The most distinctive residue of this site is a cysteine, probably the catalytic one, at the start of a helix in the target, a C39 family peptidase from Bacillaceae. Around it lie glycine-rich and serine-rich loops, a histidine, exposed strand edges and a few charged side chains. The binder is a 90-residue minibinder. All structures and outcomes here are computed, not measured, and whether any of these designs really binds is unknown.

Target sequence: MSLSNKKVEKKSKLKSNAPLSYENIEKYADATSTVEPEQIGTQAVTNYKYKLISGVPDYTWDIGCAPTSGANIVKYWDSRGYPNLVGTSQTTHSLIDQLATSMNTNRSTGGTSVSNMRTGMINFWGARGYGVTVTTYSGSFSTHMNEINTGRPDWVTTANHPVWGDHAMTGVGYEEYYNTSDFTWYRQVILHDTWSSTPVDYWIKWTSYFDYVIKVQPN

Starting binder sequence: MAKELRELYRELLERIRSQNPELVRFIIEMYNEFSERPYLEEPMRELFEEAIENLDIESVIRILKRFLREYGDDYPGLPLPEAFEDEIFR

Structure prediction before any mutation:
Amino acid sequence: MSLSNKKVEKKSKLKSNAPLSYENIEKYADATSTVEPEQIGTQAVTNYKYKLISGVPDYTWDIGCAPTSGANIVKYWDSRGYPNLVGTSQTTHSLIDQLATSMNTNRSTGGTSVSNMRTGMINFWGARGYGVTVTTYSGSFSTHMNEINTGRPDWVTTANHPVWGDHAMTGVGYEEYYNTSDFTWYRQVILHDTWSSTPVDYWIKWTSYFDYVIKVQPN
Amino acid sequence: MAKELRELYRELLERIRSQNPELVRFIIEMYNEFSERPYLEEPMRELFEEAIENLDIESVIRILKRFLREYGDDYPGLPLPEAFEDEIFR
Repeated sequence: MSLSNKKVEKKSKLKSNAPLSYENIEKYADATSTVEPEQIGTQAVTNYKYKLISGVPDYTWDIGCAPTSGANIVKYWDSRGYPNLVGTSQTTHSLIDQLATSMNTNRSTGGTSVSNMRTGMINFWGARGYGVTVTTYSGSFSTHMNEINTGRPDWVTTANHPVWGDHAMTGVGYEEYYNTSDFTWYRQVILHDTWSSTPVDYWIKWTSYFDYVIKVQPN
Repeated sequence: MAKELRELYRELLERIRSQNPELVRFIIEMYNEFSERPYLEEPMRELFEEAIENLDIESVIRILKRFLREYGDDYPGLPLPEAFEDEIFR
């Protein structure tokens, strides 16, 4: 895989209804600002790794971030061996609504606890005849990377993030490399962040704002 | 004589073992990790040890949450117990 192909993919397609603004551009600059394309092309990059899971929906926030981002994961697995997860004619709203009920999402605030995300996902799968193991980890890039490498989208959460605040999202990919010019590892997570105003497959620098990785592993 | 930190640590674990074995396992694993990283966040270590000396499990949990937020990448394979799952996301 060539580095130039990755630079093209890092400029992420914007969603059709997500206009750029000075506020959005300024908020997202740090997500991609540490490596310029011409610096990558000058031999600074080593140990390059990249993976993106295809076929994970990018549903727009509905009811709460947890049931919305959880619906992306459920729909992905519905087409990959678990066909009873989503009904043949079930709307996206109906799916998210069922997950919000299973997760006891506070419909007034949109809030869902990590404990309820875990138990709600387990109960949602169980009600449809399937087992799933859902396990909460601290926010670790390598935990996320391991899930992506095995073809499993995960939940990734932020706390007090300057863009997302306290938000649960679907992790769908990653990029990692070492820059020999500054002796620094660069790590980016690729997200479906539930907001229609951000690019599809949004790339952002991994930071300490990411406080949980929640694995969803079909039994 | 003043109790050793190890004895207070064992006493804390005995108090909660029958009711919360998952939390006991996690505290033991984190204590071992601190032992392997003696220079990491000395003020954090002091607060952690003080909470153990006072048998203050809520302070222990709070301190570990702060630590893992900053250093979570150093502990990728450690499942969090339910006591760490109260955060809410919107």

The cysteine is the target's C65, and the histidine is H167. The starting binder approaches with its helix 4 and the long loop that follows. On the helix, binder R69 forms a salt bridge with target D211, and binder D73 reaches S140 and F141. Along the loop, binder L80, E85, E87, F89 and R90 pair backbone to backbone with the target, while the F89 ring sits among V114, T157, H167 and Y212. This design is the first baseline.

## Round 1: I88V and R90V

Both substitutions fall near the end of the binder's loop. The predicted effect is neutral, so the baseline stays as it was. I88 rests against target G111, T112 and S113, and the slightly smaller V88 does the same. R90 holds W61 and D166 through its own backbone and lies against G110; V90 keeps all of this and adds a backbone pairing with C65. The arginine's charge probably contributes little here, since the contacts survive without it.

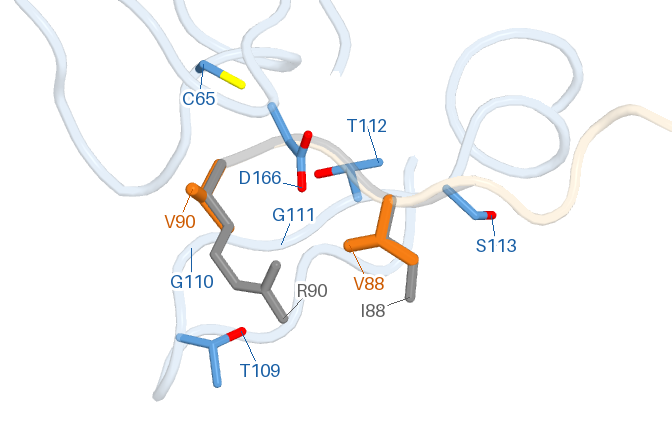
I88V and R90V, with target C65, T109, G110, G111, T112, S113 and D166 drawn; old side chains are gray, new ones orange and target residues blue. Throughout, dashed lines are the polar contacts of just the one model drawn; the text goes by what most predictions agree on, which may be fewer bonds.

## Round 2: D73G and E87I

One substitution is on helix 4, the other in the loop. Together they are expected to hurt badly, and the baseline is kept. In the baseline, the D73 side chain touches target S140 and hydrogen-bonds to the backbone of F141. E87 pairs its backbone with V114 and lies against Y212. The variant has no reliable modelled placement, so its new contacts cannot be read. Glycine has no side chain to replace the aspartate's hydrogen bond, which may be part of the loss, but the round does not separate the two changes.

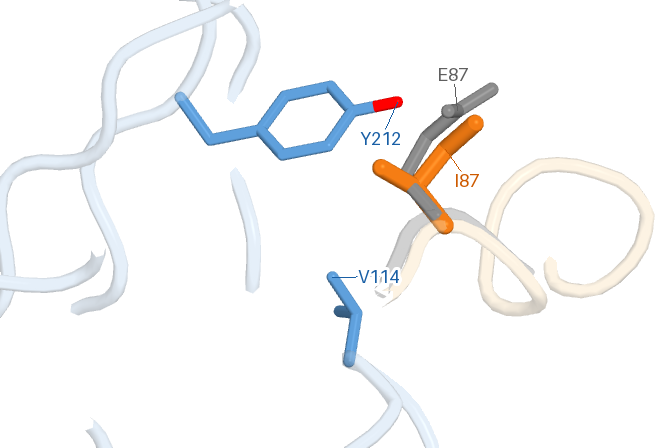
E87I, with target V114 and Y212 drawn.

## Round 3: F84A and E85K

These neighbors sit mid-loop. A large predicted loss follows, and neither substitution is carried forward. F84's listed contact is a backbone hydrogen bond to target Y212. E85 does far more: it pairs its backbone with V114 and S115, hydrogen-bonds to T136 and forms a salt bridge with R118. The model does not place the variant dependably. A likely contributor is charge, because lysine would set a positive group near the positive R118.

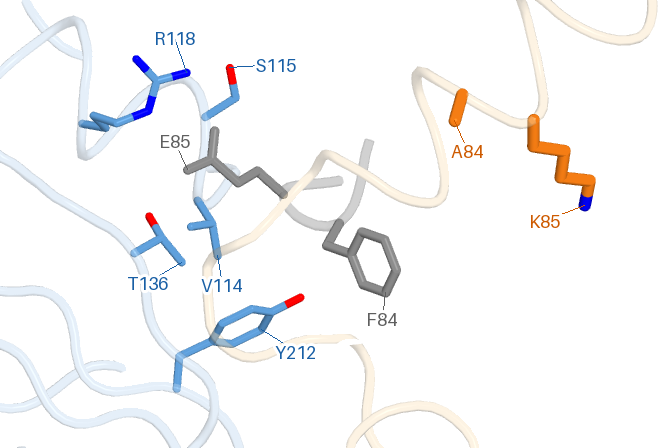
F84A and E85K laid onto the earlier design's pose, with target V114, S115, R118, T136 and Y212 drawn.

## Round 4: F89W

This single substitution enlarges the loop's buried aromatic. Predicted affinity decreases sharply, and the baseline keeps F89. That phenylalanine pairs its backbone with target T112 and lies against V114, T157, D166, H167, A168, D211 and Y212. No trustworthy pose emerges for W89. With so many neighbors around the ring, the wider double ring of tryptophan may simply be too large.

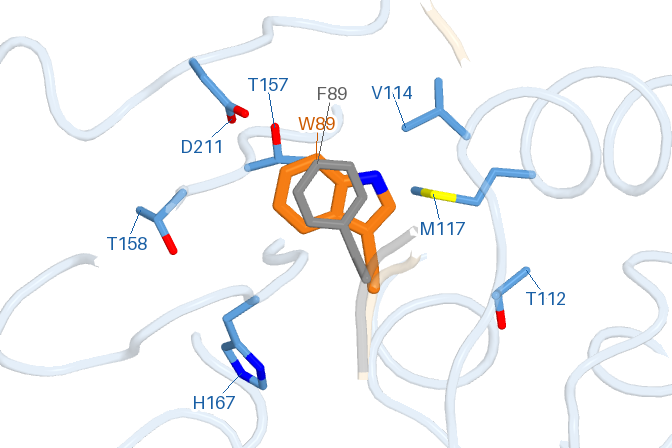
F89W, with target T112, V114, M117, T157, T158, H167 and D211 drawn.

## Round 5: D73E and G77T

The first substitution lengthens an acid on helix 4; the second adds a small polar side chain in the loop just after it. The pair brings a predicted gain and becomes the new baseline. E73 keeps the contact with target S140 and the hydrogen bond to the backbone of F141, and adds a hydrogen bond to W206. Position 77 only grazes Y137 before and after, while L80 loses its contact with S138. The longer reach of glutamate may explain the gain, though G77T was not tested apart from it.

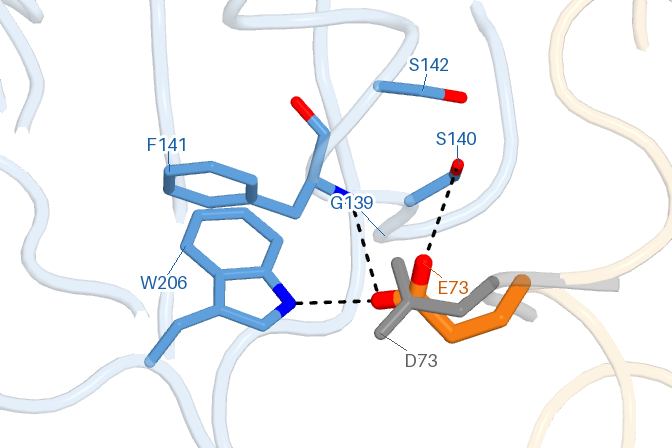
D73E, with target G139, S140, F141, S142 and W206 drawn.

## Round 6: E7R and P76A

E7 is on helix 1, away from the interface, and P76 is in the loop after helix 4. The predicted effect is positive, and both substitutions join the baseline. Position 7 has no lasting contact with the target in either form. A76 keeps the backbone hydrogen bond to target T143 but gives up the proline's side-chain contact with it. Elsewhere, E73 gains a hydrogen bond to S142, and E82 trades its hydrogen bond to S115 for a salt bridge with R118. That new pairing of opposite charges may help, but nothing shows which substitution brings it about.

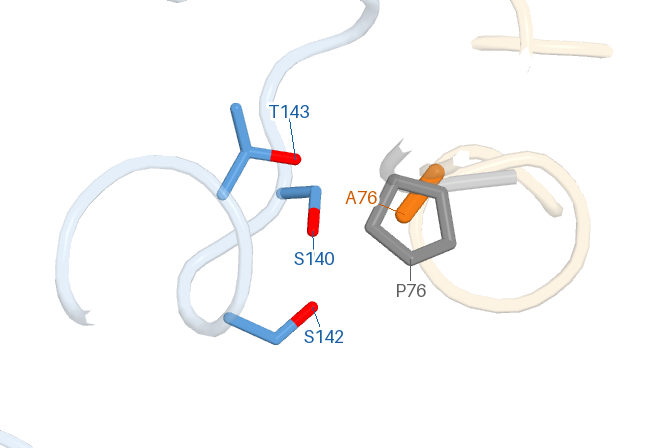
P76A, with target S140, S142 and T143 drawn.

## Round 7: E85L and R90Y

Both loop positions turn from charged to largely hydrophobic. The pair is expected to hurt severely, so the baseline is unchanged. L85 touches target V114, T136 and Y212 but loses the backbone pairing with V114 and S115, the hydrogen bond to T136 and the salt bridge with R118. Y90 leaves W61, G110 and D166 for the surroundings that F89 occupies in the baseline, including V114, H167 and D211. The backbone contacts of F84 and E87 also disappear. Leucine cannot replace the charge of E85, a probable part of the cost.

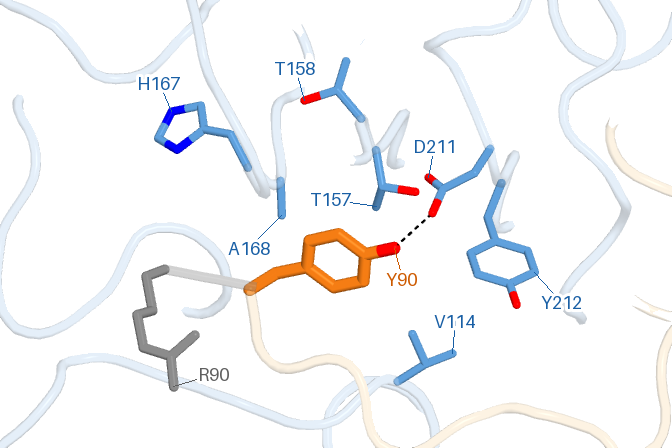
R90Y, with target V114, T157, T158, H167, A168, D211 and Y212 drawn.

## Round 8: F89Y

Here the buried phenylalanine gains a hydroxyl group and nothing else changes. Predicted affinity increases, and Y89 enters the baseline. The backbone pairing with target T112 remains, as do the contacts with V114, T157, D166, H167 and A168. The ring no longer touches Y212, but it now lies against D211 and hydrogen-bonds to it. Because this substitution stands alone, the predicted gain belongs to it, and the new polar contact is the likeliest reason.

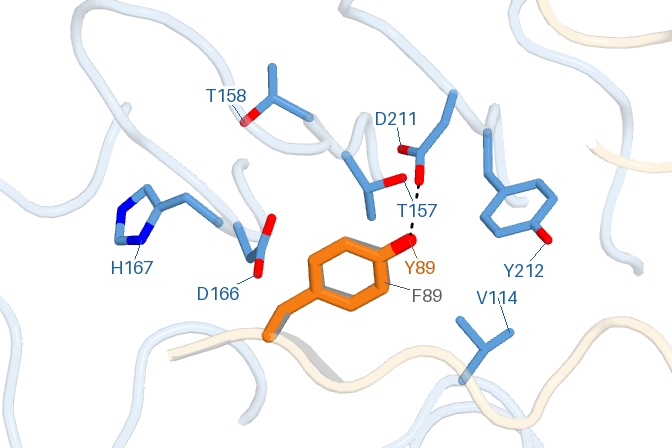
F89Y, with target V114, T157, T158, D166, H167, D211 and Y212 drawn.

## Round 9: E70F and G72A

Both substitutions are on helix 4. The result is a predicted loss, and the baseline holds. Position 70 makes no lasting contact with the target, either as glutamate or as phenylalanine. G72 only brushes S138 and S140, whereas A72 settles against S138, G139 and S140. E73 shifts its contact from S142 to F141. Since the edited positions gain contact overall, the contacts do not explain the decline.

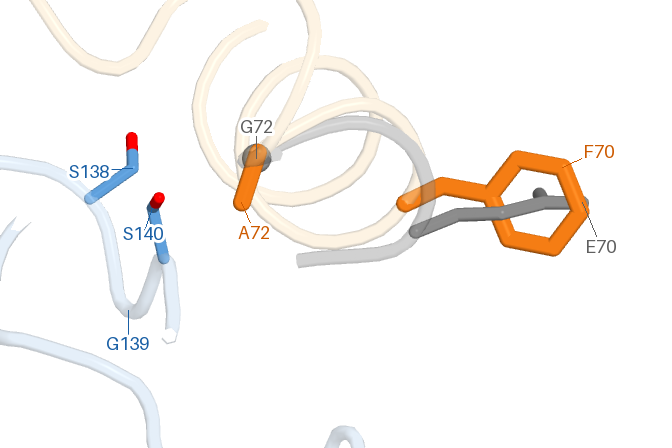
E70F and G72A, with target S138, G139 and S140 drawn.

## Round 10: R66E and R90A

One substitution reverses a charge on helix 4, and the other trims the loop's terminal arginine. A steep predicted loss results, leaving the baseline in place. Position 66 has no steady target contact before or after. A90 keeps its backbone hydrogen bond to W61 and its contact with G110, but its backbone pairing moves from D166 to C65. Y89 loses its packing against D211, and E82 hydrogen-bonds to S115 while touching R118 less. These modest shifts do not account for so large a drop.

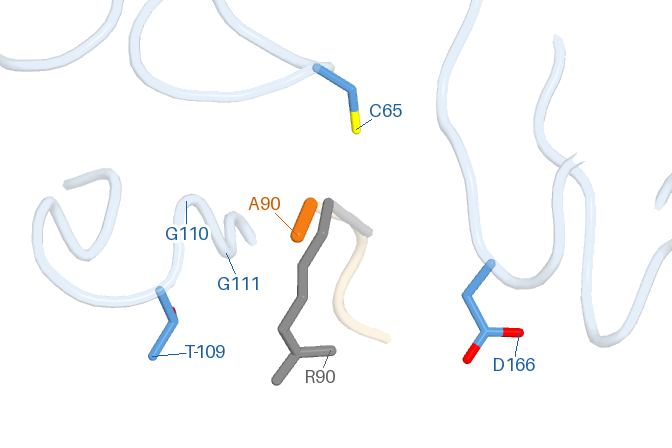
R90A, with target C65, T109, G110, G111 and D166 drawn.

## Round 11: R69K and E73G

These two positions lie on the face of helix 4 that meets the target. The predicted effect is strongly negative, and the baseline keeps both original residues. R69 now hydrogen-bonds to the backbone of target S208 and rests against it; K69 retains only the hydrogen bond. E73 hydrogen-bonds to S140, S142 and the backbone of F141, but G73 is left with one backbone hydrogen bond to S140. A new salt bridge between binder D74 and target R187 does not rescue the prediction. Losing the glutamate's side chain probably matters, though R69K may share the blame.

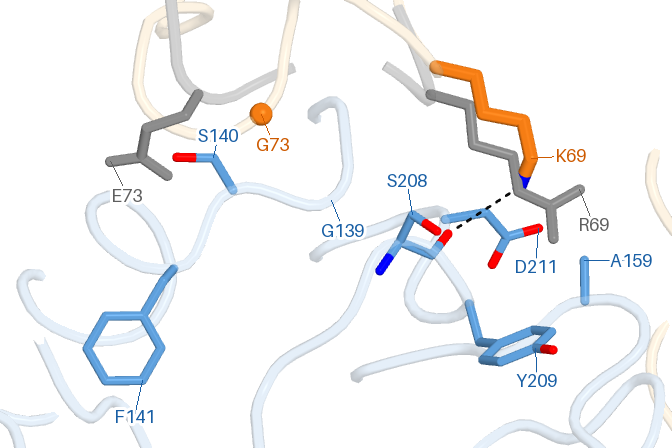
R69K and E73G, with target G139, S140, F141, A159, S208, Y209 and D211 drawn.

## Round 12: E70F and R90A

Two substitutions already seen with other partners are now combined. The predicted effect is essentially nil, so the baseline does not move. F70 again makes no lasting target contact. A90 again keeps W61 and G110 and pairs with C65 instead of D166, while Y89 loses its packing against D211. The interface apparently tolerates a small side chain at 90, perhaps because most of that residue's contacts come from its backbone.

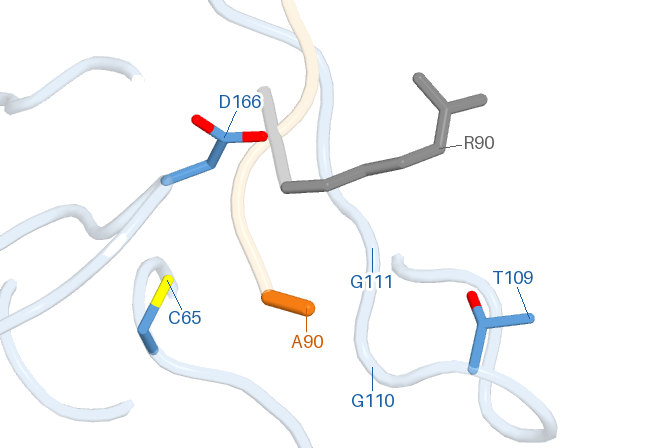
R90A, with target C65, T109, G110, G111 and D166 drawn.

## Round 13: Q19K and Y89E

Q19 is on helix 1, without steady target contact, and Y89 is the buried aromatic. Together they are expected to hurt greatly, and neither is kept. K19 still makes no lasting contact. E89 loses the backbone pairing with target T112 and the whole set of contacts from V114 to D211, keeping only a hydrogen bond to T109 and contact with G111 and T112. E85 also loses its backbone pairing with V114 and S115. A charged, non-aromatic side chain is probably a poor substitute for the tyrosine ring.

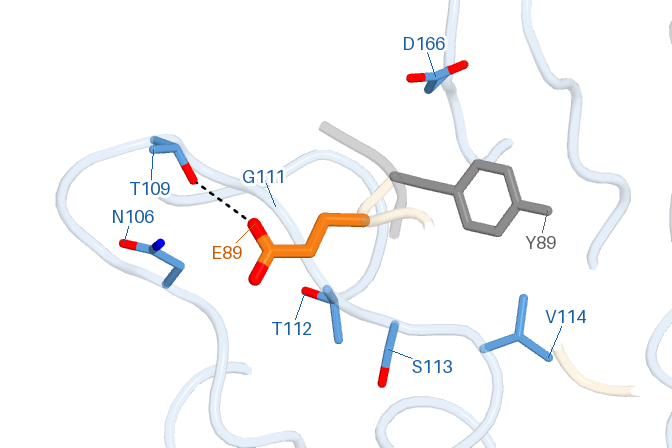
Y89E, with target N106, T109, G111, T112, S113, V114 and D166 drawn.

## Round 14: P79Y and E82W

Both substitutions put large aromatics into the loop. A large predicted loss follows, and the baseline remains. P79 lies against target T135 and Y137, while E82 forms a salt bridge with R118. The variant cannot be placed with confidence, so its contacts stay unknown. Tryptophan carries no charge to answer R118, which may contribute.

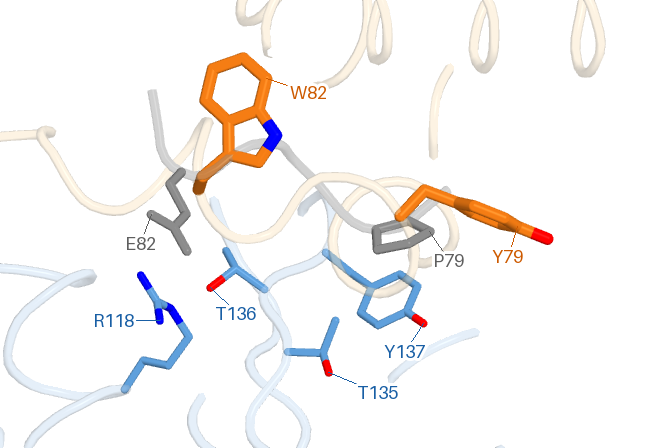
P79Y and E82W laid onto the earlier design's pose, with target R118, T135, T136 and Y137 drawn.

## Round 15: E73D and L80E

The helix acid is shortened, and a loop leucine becomes charged. Predicted affinity falls steeply, and the baseline survives. E73 brings its hydrogen bonds to target S140, F141 and S142. L80 pairs its backbone with T136 and lies against T136, Y137 and Y212. Again the model offers no dependable pose. Placing a charge where leucine makes hydrophobic contact is a plausible cause, but the shorter acid cannot be excluded.

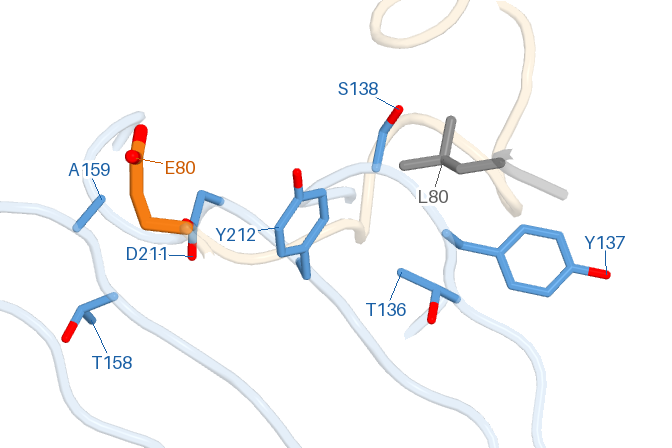
L80E laid onto the earlier design's pose, with target T136, Y137, S138, T158, A159, D211 and Y212 drawn.

## The final design

The best design is the baseline set in round 8. It carries E7R, D73E, P76A, G77T and F89Y, and its predicted affinity is far above that of the start.

Final binder sequence: MAKELRRLYRELLERIRSQNPELVRFIIEMYNEFSERPYLEEPMRELFEEAIENLDIESVIRILKRFLREYGEDYATLPLPEAFEDEIYR

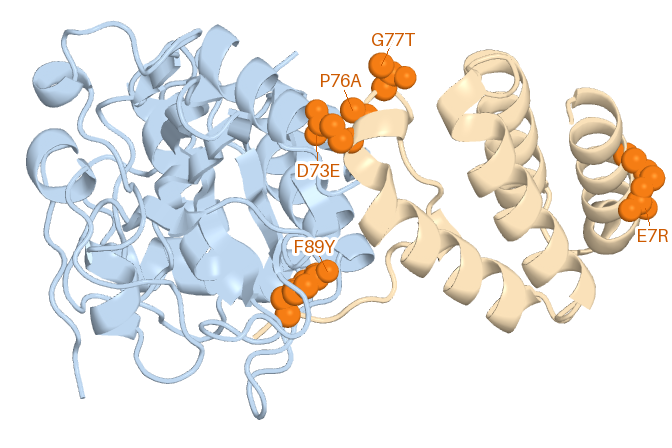
The whole final complex, with the target pale blue, the binder pale orange and the side chains that differ from the start shown as orange spheres.

## What this target wants from a binder

The predictions favor a loop that pairs its backbone with the target's T136, V114, S115, T112 and D166, backed by a helix reaching S140 to S142. Binder position 89 gives the clearest lesson: it wants a single aromatic ring, with tyrosine preferred to phenylalanine. Tryptophan is predicted to fail there, and glutamate failed alongside Q19K.

Position 73 favors an acid, probably glutamate. Glycine failed there twice, each time with a partner, and the return to aspartate was tested only beside L80E. Positions 82 and 85 appear to suit acids facing target R118, so lysine, leucine or tryptophan looks risky there, though every such test was paired. Position 80 probably wants a hydrophobic side chain.

Position 90 is more forgiving: valine and alanine each appeared in a neutral pair, although alanine also appeared in a poor one, and tyrosine did badly beside E85L. Valine seems acceptable at 88. Away from the interface, caution still applies, because the contacts do not explain the loss seen with R66E and R90A.